# A minibinder for ureidoglycolate lyase: review of the interface

The target was ureidoglycolate lyase from Pseudomonadota, an enzyme of purine breakdown. The site was a surface made mostly of loops, where hydrophobic side chains lay among a few charged ones.

Target sequence: MKSPASALPALAIEPLSQAAFARFGDVIEAAAASATVAINDATAVRYPALATVDCQAEGGTAMISRCRAAARVLPFDIRLLERHPLGSQAFIPLRPLAYLVVVAKDPGSPPRAFLATAGQGVNFHRGTWHHPLLALEPASEFLIIDRVGPGDNCETVALDQCYQIARLDVASVRRSRRQ

Starting minibinder, 68 residues: GVSEKEYQIMKILATAQVRRILWFIENGGKVELFTKEQAKGDAENLKEFFKDNPEDKKRFMREIKKIL

Folding the sequences together gives this model.
């Protein structure tokens, strides 16, 4: 007989930042830009080059889509990863609602869970192993920019080692040990 | 004690739980992928979290009113 549900190793939740996310992709936010450009007679500012859409492999093109995601509940089990070997995939929230981004170096490595806030978007580089986004709030909507074209652009694997993003109670135990 | 970074993460997660519960109530318990049992679980989780963290509770309650 196995241990109770708490037997799955827990993933810590990290703040999303370009530095922490760099090996997986780009964080789409003004703070990630290396420079700014005043445009339209200085009535607007551009934050250029936050991400590049990678879609050309095997005759692909970029497609823009909209996604409405149902809020997911913690604790949440991470049991699979997917990747898109023929292109990048960007998610830009249309409202500044928090969501979780789960990525891994490969299916044999522990994933990392990043908390996206304040309208931060992400762009997964080609072939980045990730879990489908975990919206945390109702009415979460995203703009998606990714590849459409011939070829097989979605690879999904079931994890041999599964993980759990724990509910708030795990954190309260840690905090009660202060001083 | 709790670091400022830890508090900010927990505030965001707790706010999401509060908003899910309110959304559930506002929609008469008919929310996609969110059951009554899960709403009760979220509420109980918030109570357990704050039981041992009364100063964090006071701070959270003050701050969440600004965004609800």
């Amino acid at each position: 007989m196995k241990s109770p549900a708490s037997a799955l190793p827990a993933l810590a939740i990290e703040p999303l930042s370009q530095a922490a996310f760099a090996r997986f992709g780009d964080v789409i936010e003004a703070a990630a830009a290396s420079a700014t450009v005043a445009i339209n007679d200085a009535t607007a500012v551009r934050y250029p080059a936050l991400a590049t859409v990678d879609c050309q492999a095997e005759g692909g093109t970029a497609m823009i889509s909209r996604c409405r995601a149902a809020a997911r509940v913690l604790p949440f089990d991470i049991r699979l990863l997917e990747r898109h070997p023929l292109g990048s995939q960007a998610f830009i929230p249309l409202r500044p609602l928090a969501y979780l981004v789960v990525v891994a170096k490969d299916p044999g490595s522990p994933p990392r869970a990043f908390l996206a806030t304040a309208g931060q978007g992400v762009n997964f580089h080609r072939g980045t192993w990730h879990h489908p986004l975990l919206a945390l709030e109702p009415a979460s909507e995203f703009l998606i920019i990714d590849r459409v074209g011939p070829g097989d652009n979605c690879e999904t694997v079931a994890l041999d080692q599964c993980y759990q993003i724990a509910r708030l109670d795990v954190a309260s135990v840690r905090r009660s040990r202060r001083q | 004690g709790v670091s400022e970074k830890e508090y900010q993460i927990m505030k965001i997660l707790a706010t999401a739980q509060v908003r899910r519960i309110l959304w559930f109530i506002e929609n008469g318990g008919k929310v996609e992928l969110f059951t009554k049992e899960q709403a009760k679980g979220d509420a109980e989780n918030l109570k357990e979290f704050f039981k041992d963290n009364p100063e964090d509770k006071k701070r959270f309650m003050r701050e969440i009113k600004k965004i609800l």

Every structure and outcome here was computed, so the effects on binding are plausible estimates and none is a measurement.

In the starting model, the binder's first helix supplied much of the interface, running from target Ile13 and Pro15 past Leu115 and Thr117 to Leu136, Glu137 and Pro138. A binder loop lay against target Ala70 and Val73, and the second helix reached target Val73, Arg167 and Leu168. Each new design was made from the best design so far and compared with it.

## The first helix and its surroundings

The first design combined Glu6Asn in the first helix with Asp42Phe in the second, and it underperformed the starting design in silico. Binder Glu6 had made no consistent contact, and Asp42 had only grazed target Val73. The mutant could not be placed reliably on the target. Such sparse contacts did not explain the result or single out either mutation, and both were dropped.

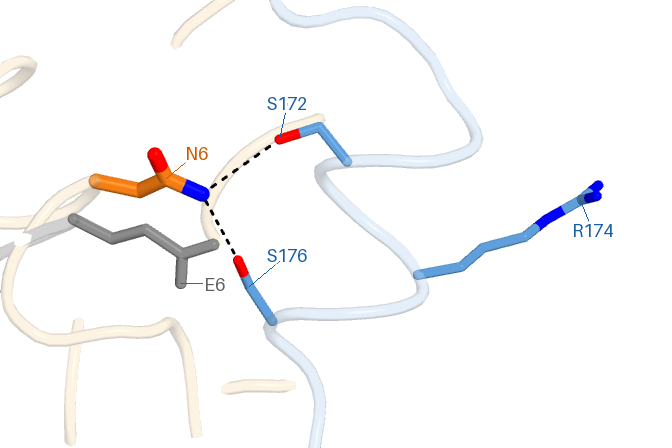
Glu6Asn is shown with the old side chain in gray, the new one in orange, and target Ser172, Arg174 and Ser176 in blue. The close-ups each come from a single predicted structure, whose polar contacts are dashed; only those that persist from model to model count as bonds in the text.

Glu6Ala with Arg20Glu, both in the first helix, also underperformed the start in silico. Binder Arg20 had rested against target Ala71 and made a hydrogen bond to the backbone of Leu136, whereas the mutant had no dependable binding geometry. Glutamate cannot donate that bond and would bring negative charge near target Glu137. That was a plausible cause, although Glu6Ala could have contributed. Neither mutation was kept.

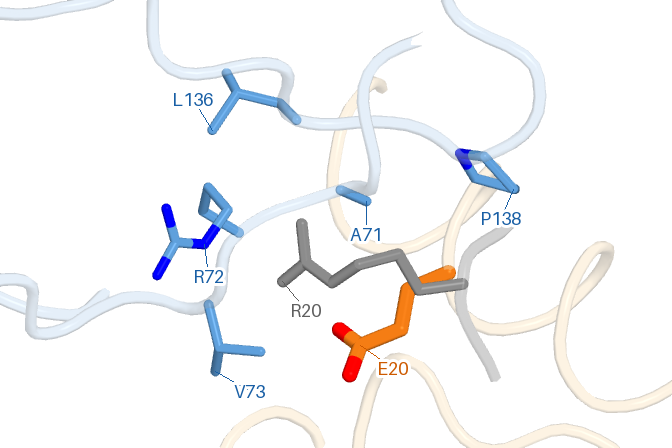
Arg20Glu is overlaid on the earlier design's pose, beside target Ala71, Arg72, Val73, Leu136 and Pro138.

A design carrying Met10Leu and Trp23Tyr, again in the first helix, outperformed the start in silico by a wide margin. Binder Met10 had leaned on target Leu168, while Leu10 met Val170 and Val173. Tyr23 kept the contact that tryptophan had made with target Pro138. Binder Glu6 and Ile9 also gained contact with target Val173, and binder Leu13 with target Leu168.

The branched leucine may have seated this end of the helix more snugly on the hydrophobic patch, but the mutations were never tried separately. Both were carried forward in what became the best design so far.

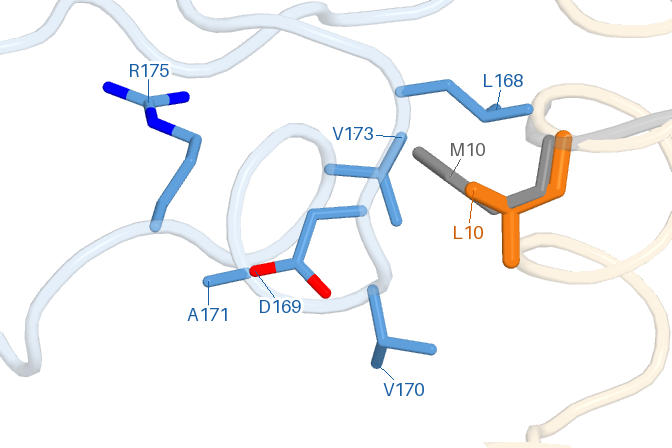
Met10Leu appears with nearby target residues, including Leu168, Val170 and Val173.

Pairing Arg19Gln in the first helix with Leu46Ile in the second gave a design that underperformed the best design so far in silico. Binder Arg19 had formed a salt bridge with target Glu137. The neutral glutamine lay against Pro138 instead, and binder Ala16 lost its own contact with target Glu137. Binder position 46 only brushed target Leu168 with either side chain. Loss of the charge pair was therefore the likelier explanation, though it was not isolated, and both mutations were set aside.

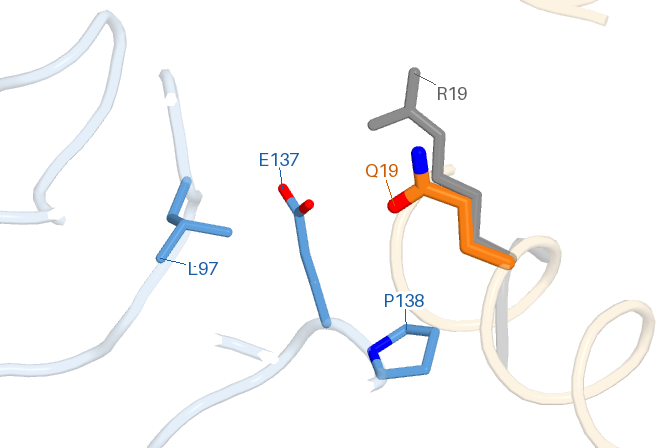
Arg19Gln is shown beside target Leu97, Glu137 and Pro138.

On its own, Gln17Leu in the first helix underperformed severely in silico. Binder Gln17 had made only marginal contact with target Leu168, yet the leucine variant yielded no trustworthy pose. A hydrophobic replacement might seem suited to a neighboring leucine, and the contacts did not reveal why it fared so poorly. The polar amide may have mattered to the binder's own surface or structure. Gln17 stayed.

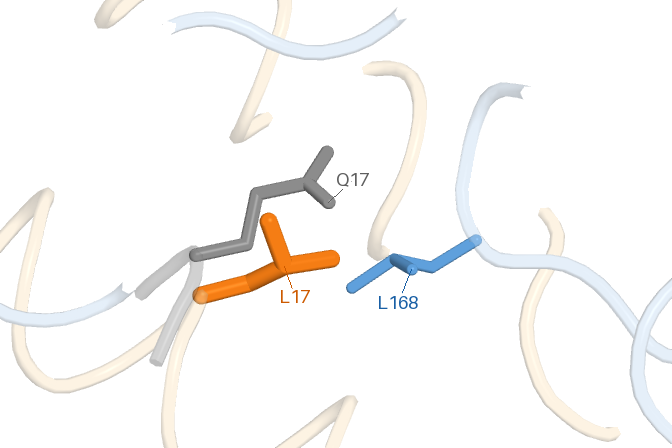
Gln17Leu is drawn next to target Leu168.

Arg20Asp, together with Leu33Tyr in the binder's loop, greatly underperformed the best design so far in silico. Binder Arg20 had contacted target Ala71 and Val73 while bonding to the Leu136 backbone, and binder Leu33 had sat against target Ala70. The mutant's position on the target was uncertain. As with glutamate, an acid at position 20 may have been repelled by target Glu137, but a second mutation again clouded the cause. Both were discarded.

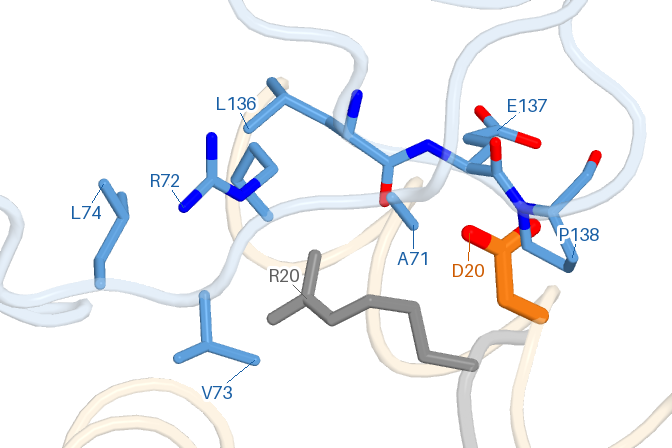
Arg20Asp is superimposed on the earlier design's pose, among target Ala71 to Leu74 and Leu136 to Pro138.

The single first-helix mutation Ala14Met likewise underperformed by a large margin in silico. Methionine touched target Leu168 as lightly as alanine had, while contacts shifted elsewhere. Binder Leu10 lost target Val170, binder Ala16 lost target Glu137, and a salt bridge between binder Glu48 and target Arg167 disappeared.

In exchange, binder Arg19 reached target Pro138, binder Phe49 reached target Val170, and the backbone of binder Gly41 made a hydrogen bond to target Arg167. The longer side chain probably disturbed how the helices sat, at a cost the new contacts did not repay. Ala14 was retained.

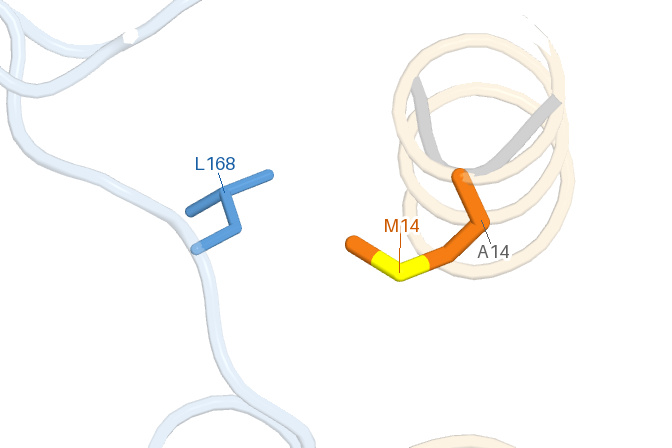
Ala14Met is shown alongside target Leu168.

## The third helix and the binder's loop

With Asp56Ile in the third helix, the next design outperformed the best design so far in silico. Binder Asp56 had no persistent contact with the target, whereas isoleucine just reached target Val170. A nonpolar side chain may have suited the edge of that hydrophobic patch better than a carboxylate. The contact was light, however, so an effect within the binder was also possible. Ile56 was carried forward.

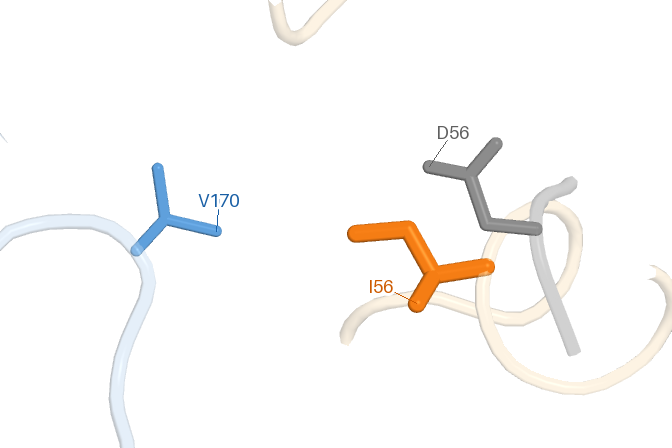
Asp56Ile is pictured with target Val170.

Leu33Phe, in the loop, performed about level with the new best design so far in silico. Both side chains rested on target Ala70. That small residue presumably offered little extra surface for an aromatic ring to cover, and Leu33 remained.

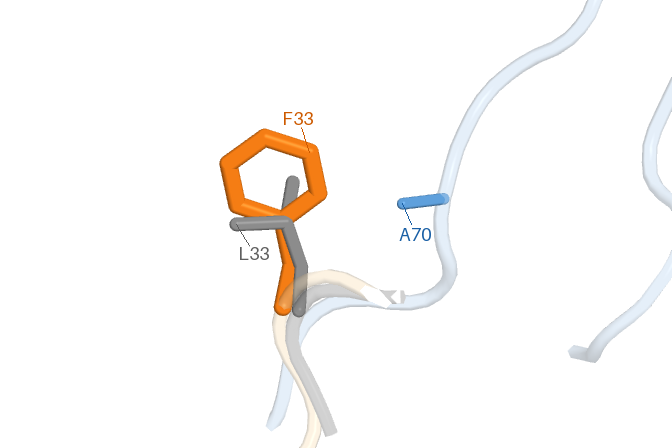
Leu33Phe is shown next to target Ala70.

## The faces of the first and second helices

Asn45Ala, in the second helix, underperformed in silico. Binder Asn45 had lain against target Arg167 and Leu168 and made a hydrogen bond to the Leu168 backbone. Alanine kept only a glancing contact with Arg167. Because this mutation stood alone, it suggested that the position needed the reach or the polar group that alanine lacks. It was not adopted.

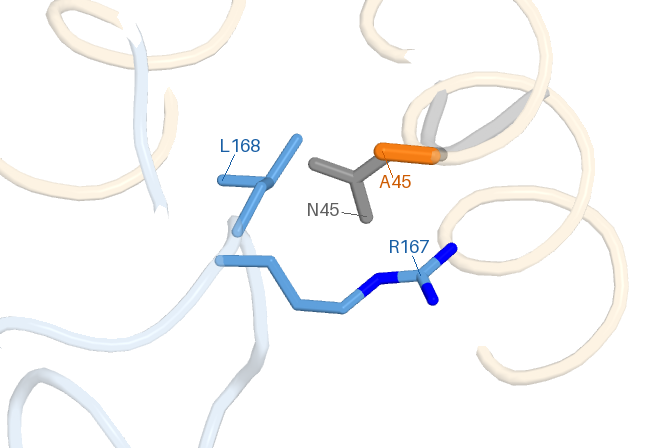
Asn45Ala appears beside target Arg167 and Leu168.

Ile12Ala in the first helix and Phe34Tyr in the loop together outperformed the best design so far in silico. Binder Ile12 had pressed against target Leu115 and Thr117, while alanine only skimmed those residues and Ala98. Tyr34 preserved the aromatic contact with target Val73, and binder Leu10 gained contact with target Leu168.

Less bulk at position 12 may have let the helix settle, or the tyrosine hydroxyl may have suited a partly exposed loop. The pair shared the credit, and both mutations entered the best design so far.

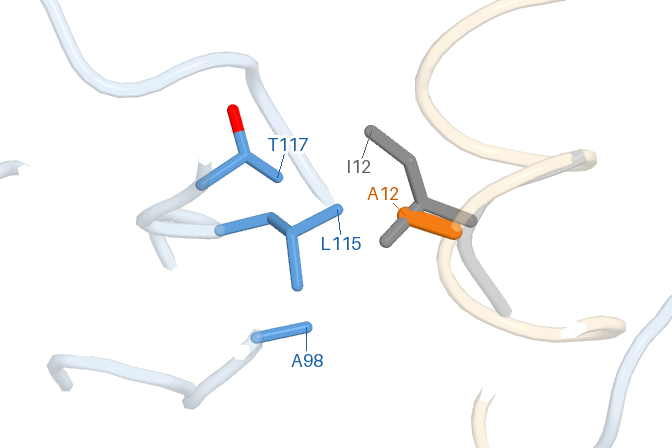
Ile12Ala is drawn with target Ala98, Leu115 and Thr117.

A design with Glu6Asp and Ala16Ile, both in the first helix, underperformed heavily in silico. By this stage binder Glu6 contacted target Val173 and Arg174 and formed a salt bridge with the latter. The shorter aspartate kept only Val173. At binder position 16, isoleucine added target Ala98 and Glu137 to alanine's contact with Leu136.

Elsewhere, binder Lys5 gained target Pro15, and binder Arg20 took over from Arg19 against target Pro138. The backbone hydrogen bond from binder Gly1 to target Arg174 was lost, as was the contact of binder Leu10 with target Leu168. The acid may have been too short, the isoleucine may have wedged the helix aside, or both. Neither was kept.

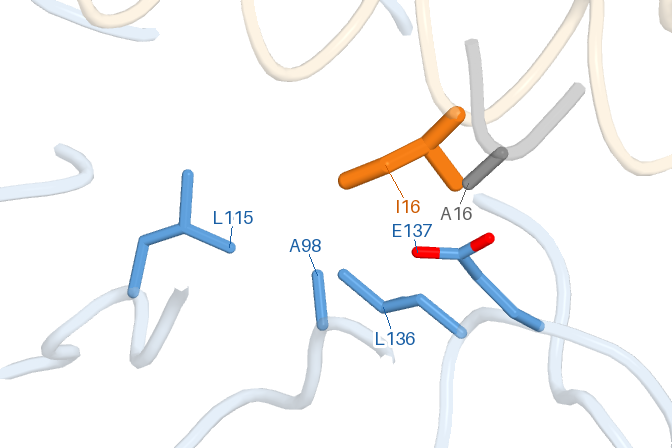
Ala16Ile is shown among target Ala98, Leu115, Leu136 and Glu137.

Arg20Met in the first helix, combined with Glu32Lys in the loop, roughly matched the best design so far in silico. Methionine kept target Ala71 but exchanged Val73 and the Leu136 hydrogen bond for contacts with Glu137 and Pro138. Binder Gln17 lost its contact with target Leu168, and binder position 32 stayed at the fringe of target Ala70 with either charge. Arginine's hydrogen bond thus appeared replaceable by a long neutral side chain, at least alongside Lys32. The mutations were not carried forward.

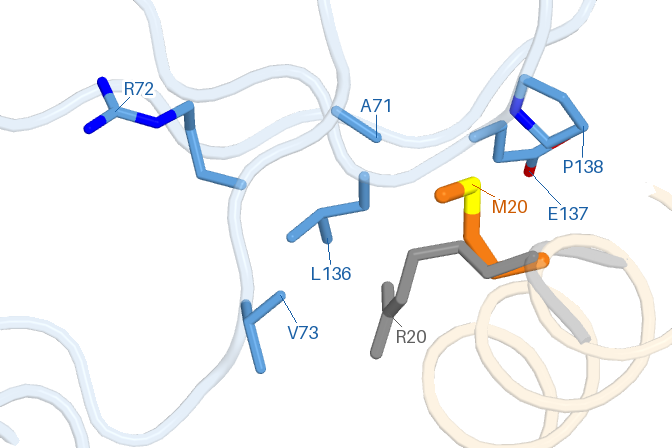
Arg20Met is pictured with target Ala71 to Val73 and Leu136 to Pro138.

Asn45Asp, in the second helix, made little difference in silico. Aspartate stayed against target Arg167 and formed a salt bridge with it, but gave up the hydrogen bond to the Leu168 backbone. Binder Leu10 also lost contact with target Leu168. One polar interaction seemed to compensate for another, a trade that alanine could not have made. Asn45 was left in place.

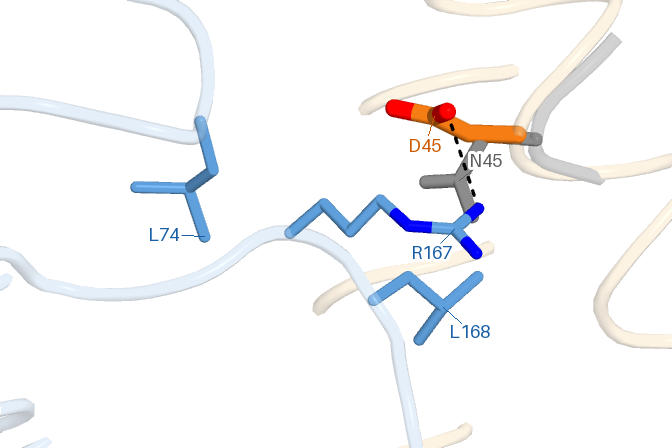
Asn45Asp is shown near target Leu74, Arg167 and Leu168.

Ile9Met in the first helix and Phe49Trp in the second came out about even with the best design so far in silico. Methionine met the same target residues as isoleucine: Ile13, Glu14, Pro15, Leu115 and Val173. Tryptophan kept target Leu168 but lost Asp169. Binder Lys5 and Leu13 gained target Pro15 and Leu115, respectively, while binder Leu10 lost target Leu168. These hydrophobic replacements seemed tolerated as a pair, but they brought no clear benefit and were not retained.

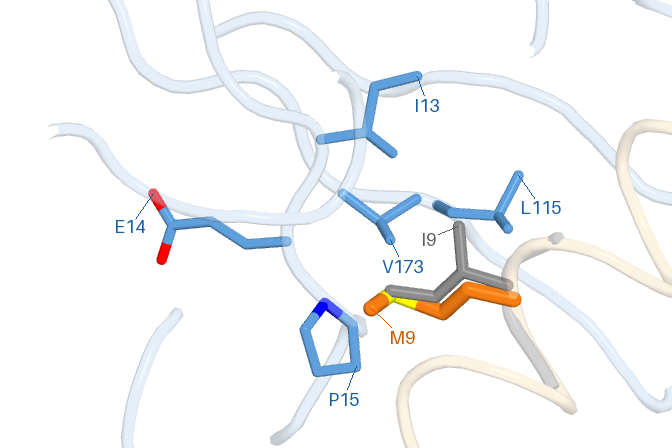
Ile9Met appears with target Ile13, Glu14, Pro15, Leu115 and Val173.

## The interface as a whole

The best design overall carried Met10Leu, Ile12Ala, Trp23Tyr, Phe34Tyr and Asp56Ile. It far outperformed the starting design in silico, and its interface was predicted with confidence.

Final sequence: GVSEKEYQILKALATAQVRRILYFIENGGKVELYTKEQAKGDAENLKEFFKDNPEIKKRFMREIKKIL

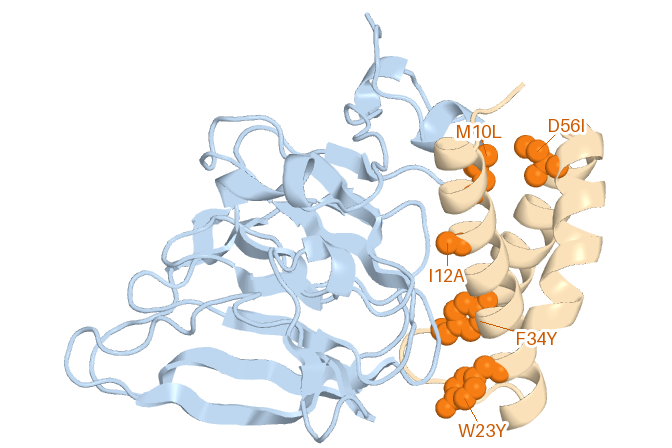
The whole final complex is shown with the target in pale blue, the binder in pale orange, and the side chains that differ from the start as orange spheres.

The predictions favored a hydrophobic center, with binder Ile9, Leu10 and Leu13 covering the target surface formed by Ile13, Pro15, Leu168, Val170 and Val173. Around it, aromatic residues at binder positions 23, 34 and 49 lay on target Pro138, Val73 and Leu168, respectively. Leucine or phenylalanine served at binder position 33, and isoleucine was preferred to aspartate at 56.

The favored polar contacts joined binder Glu6 to target Arg174 and binder Arg19 to target Glu137, although neither was tested alone. Binder position 45 did best with a side chain able to bond to target Arg167 or the Leu168 backbone. Position 20 accepted a long side chain, either arginine or methionine.

The predictions argued against methionine at binder position 14, leucine at 17 and alanine at 45. On the less certain evidence of paired mutations, they also disfavored an acid at 20, a shorter side chain at 6, loss of charge at 19 and phenylalanine at 42. The best design had alanine at 12, 14 and 16, which suggested keeping these positions small: extra bulk could add contacts without improving predicted binding.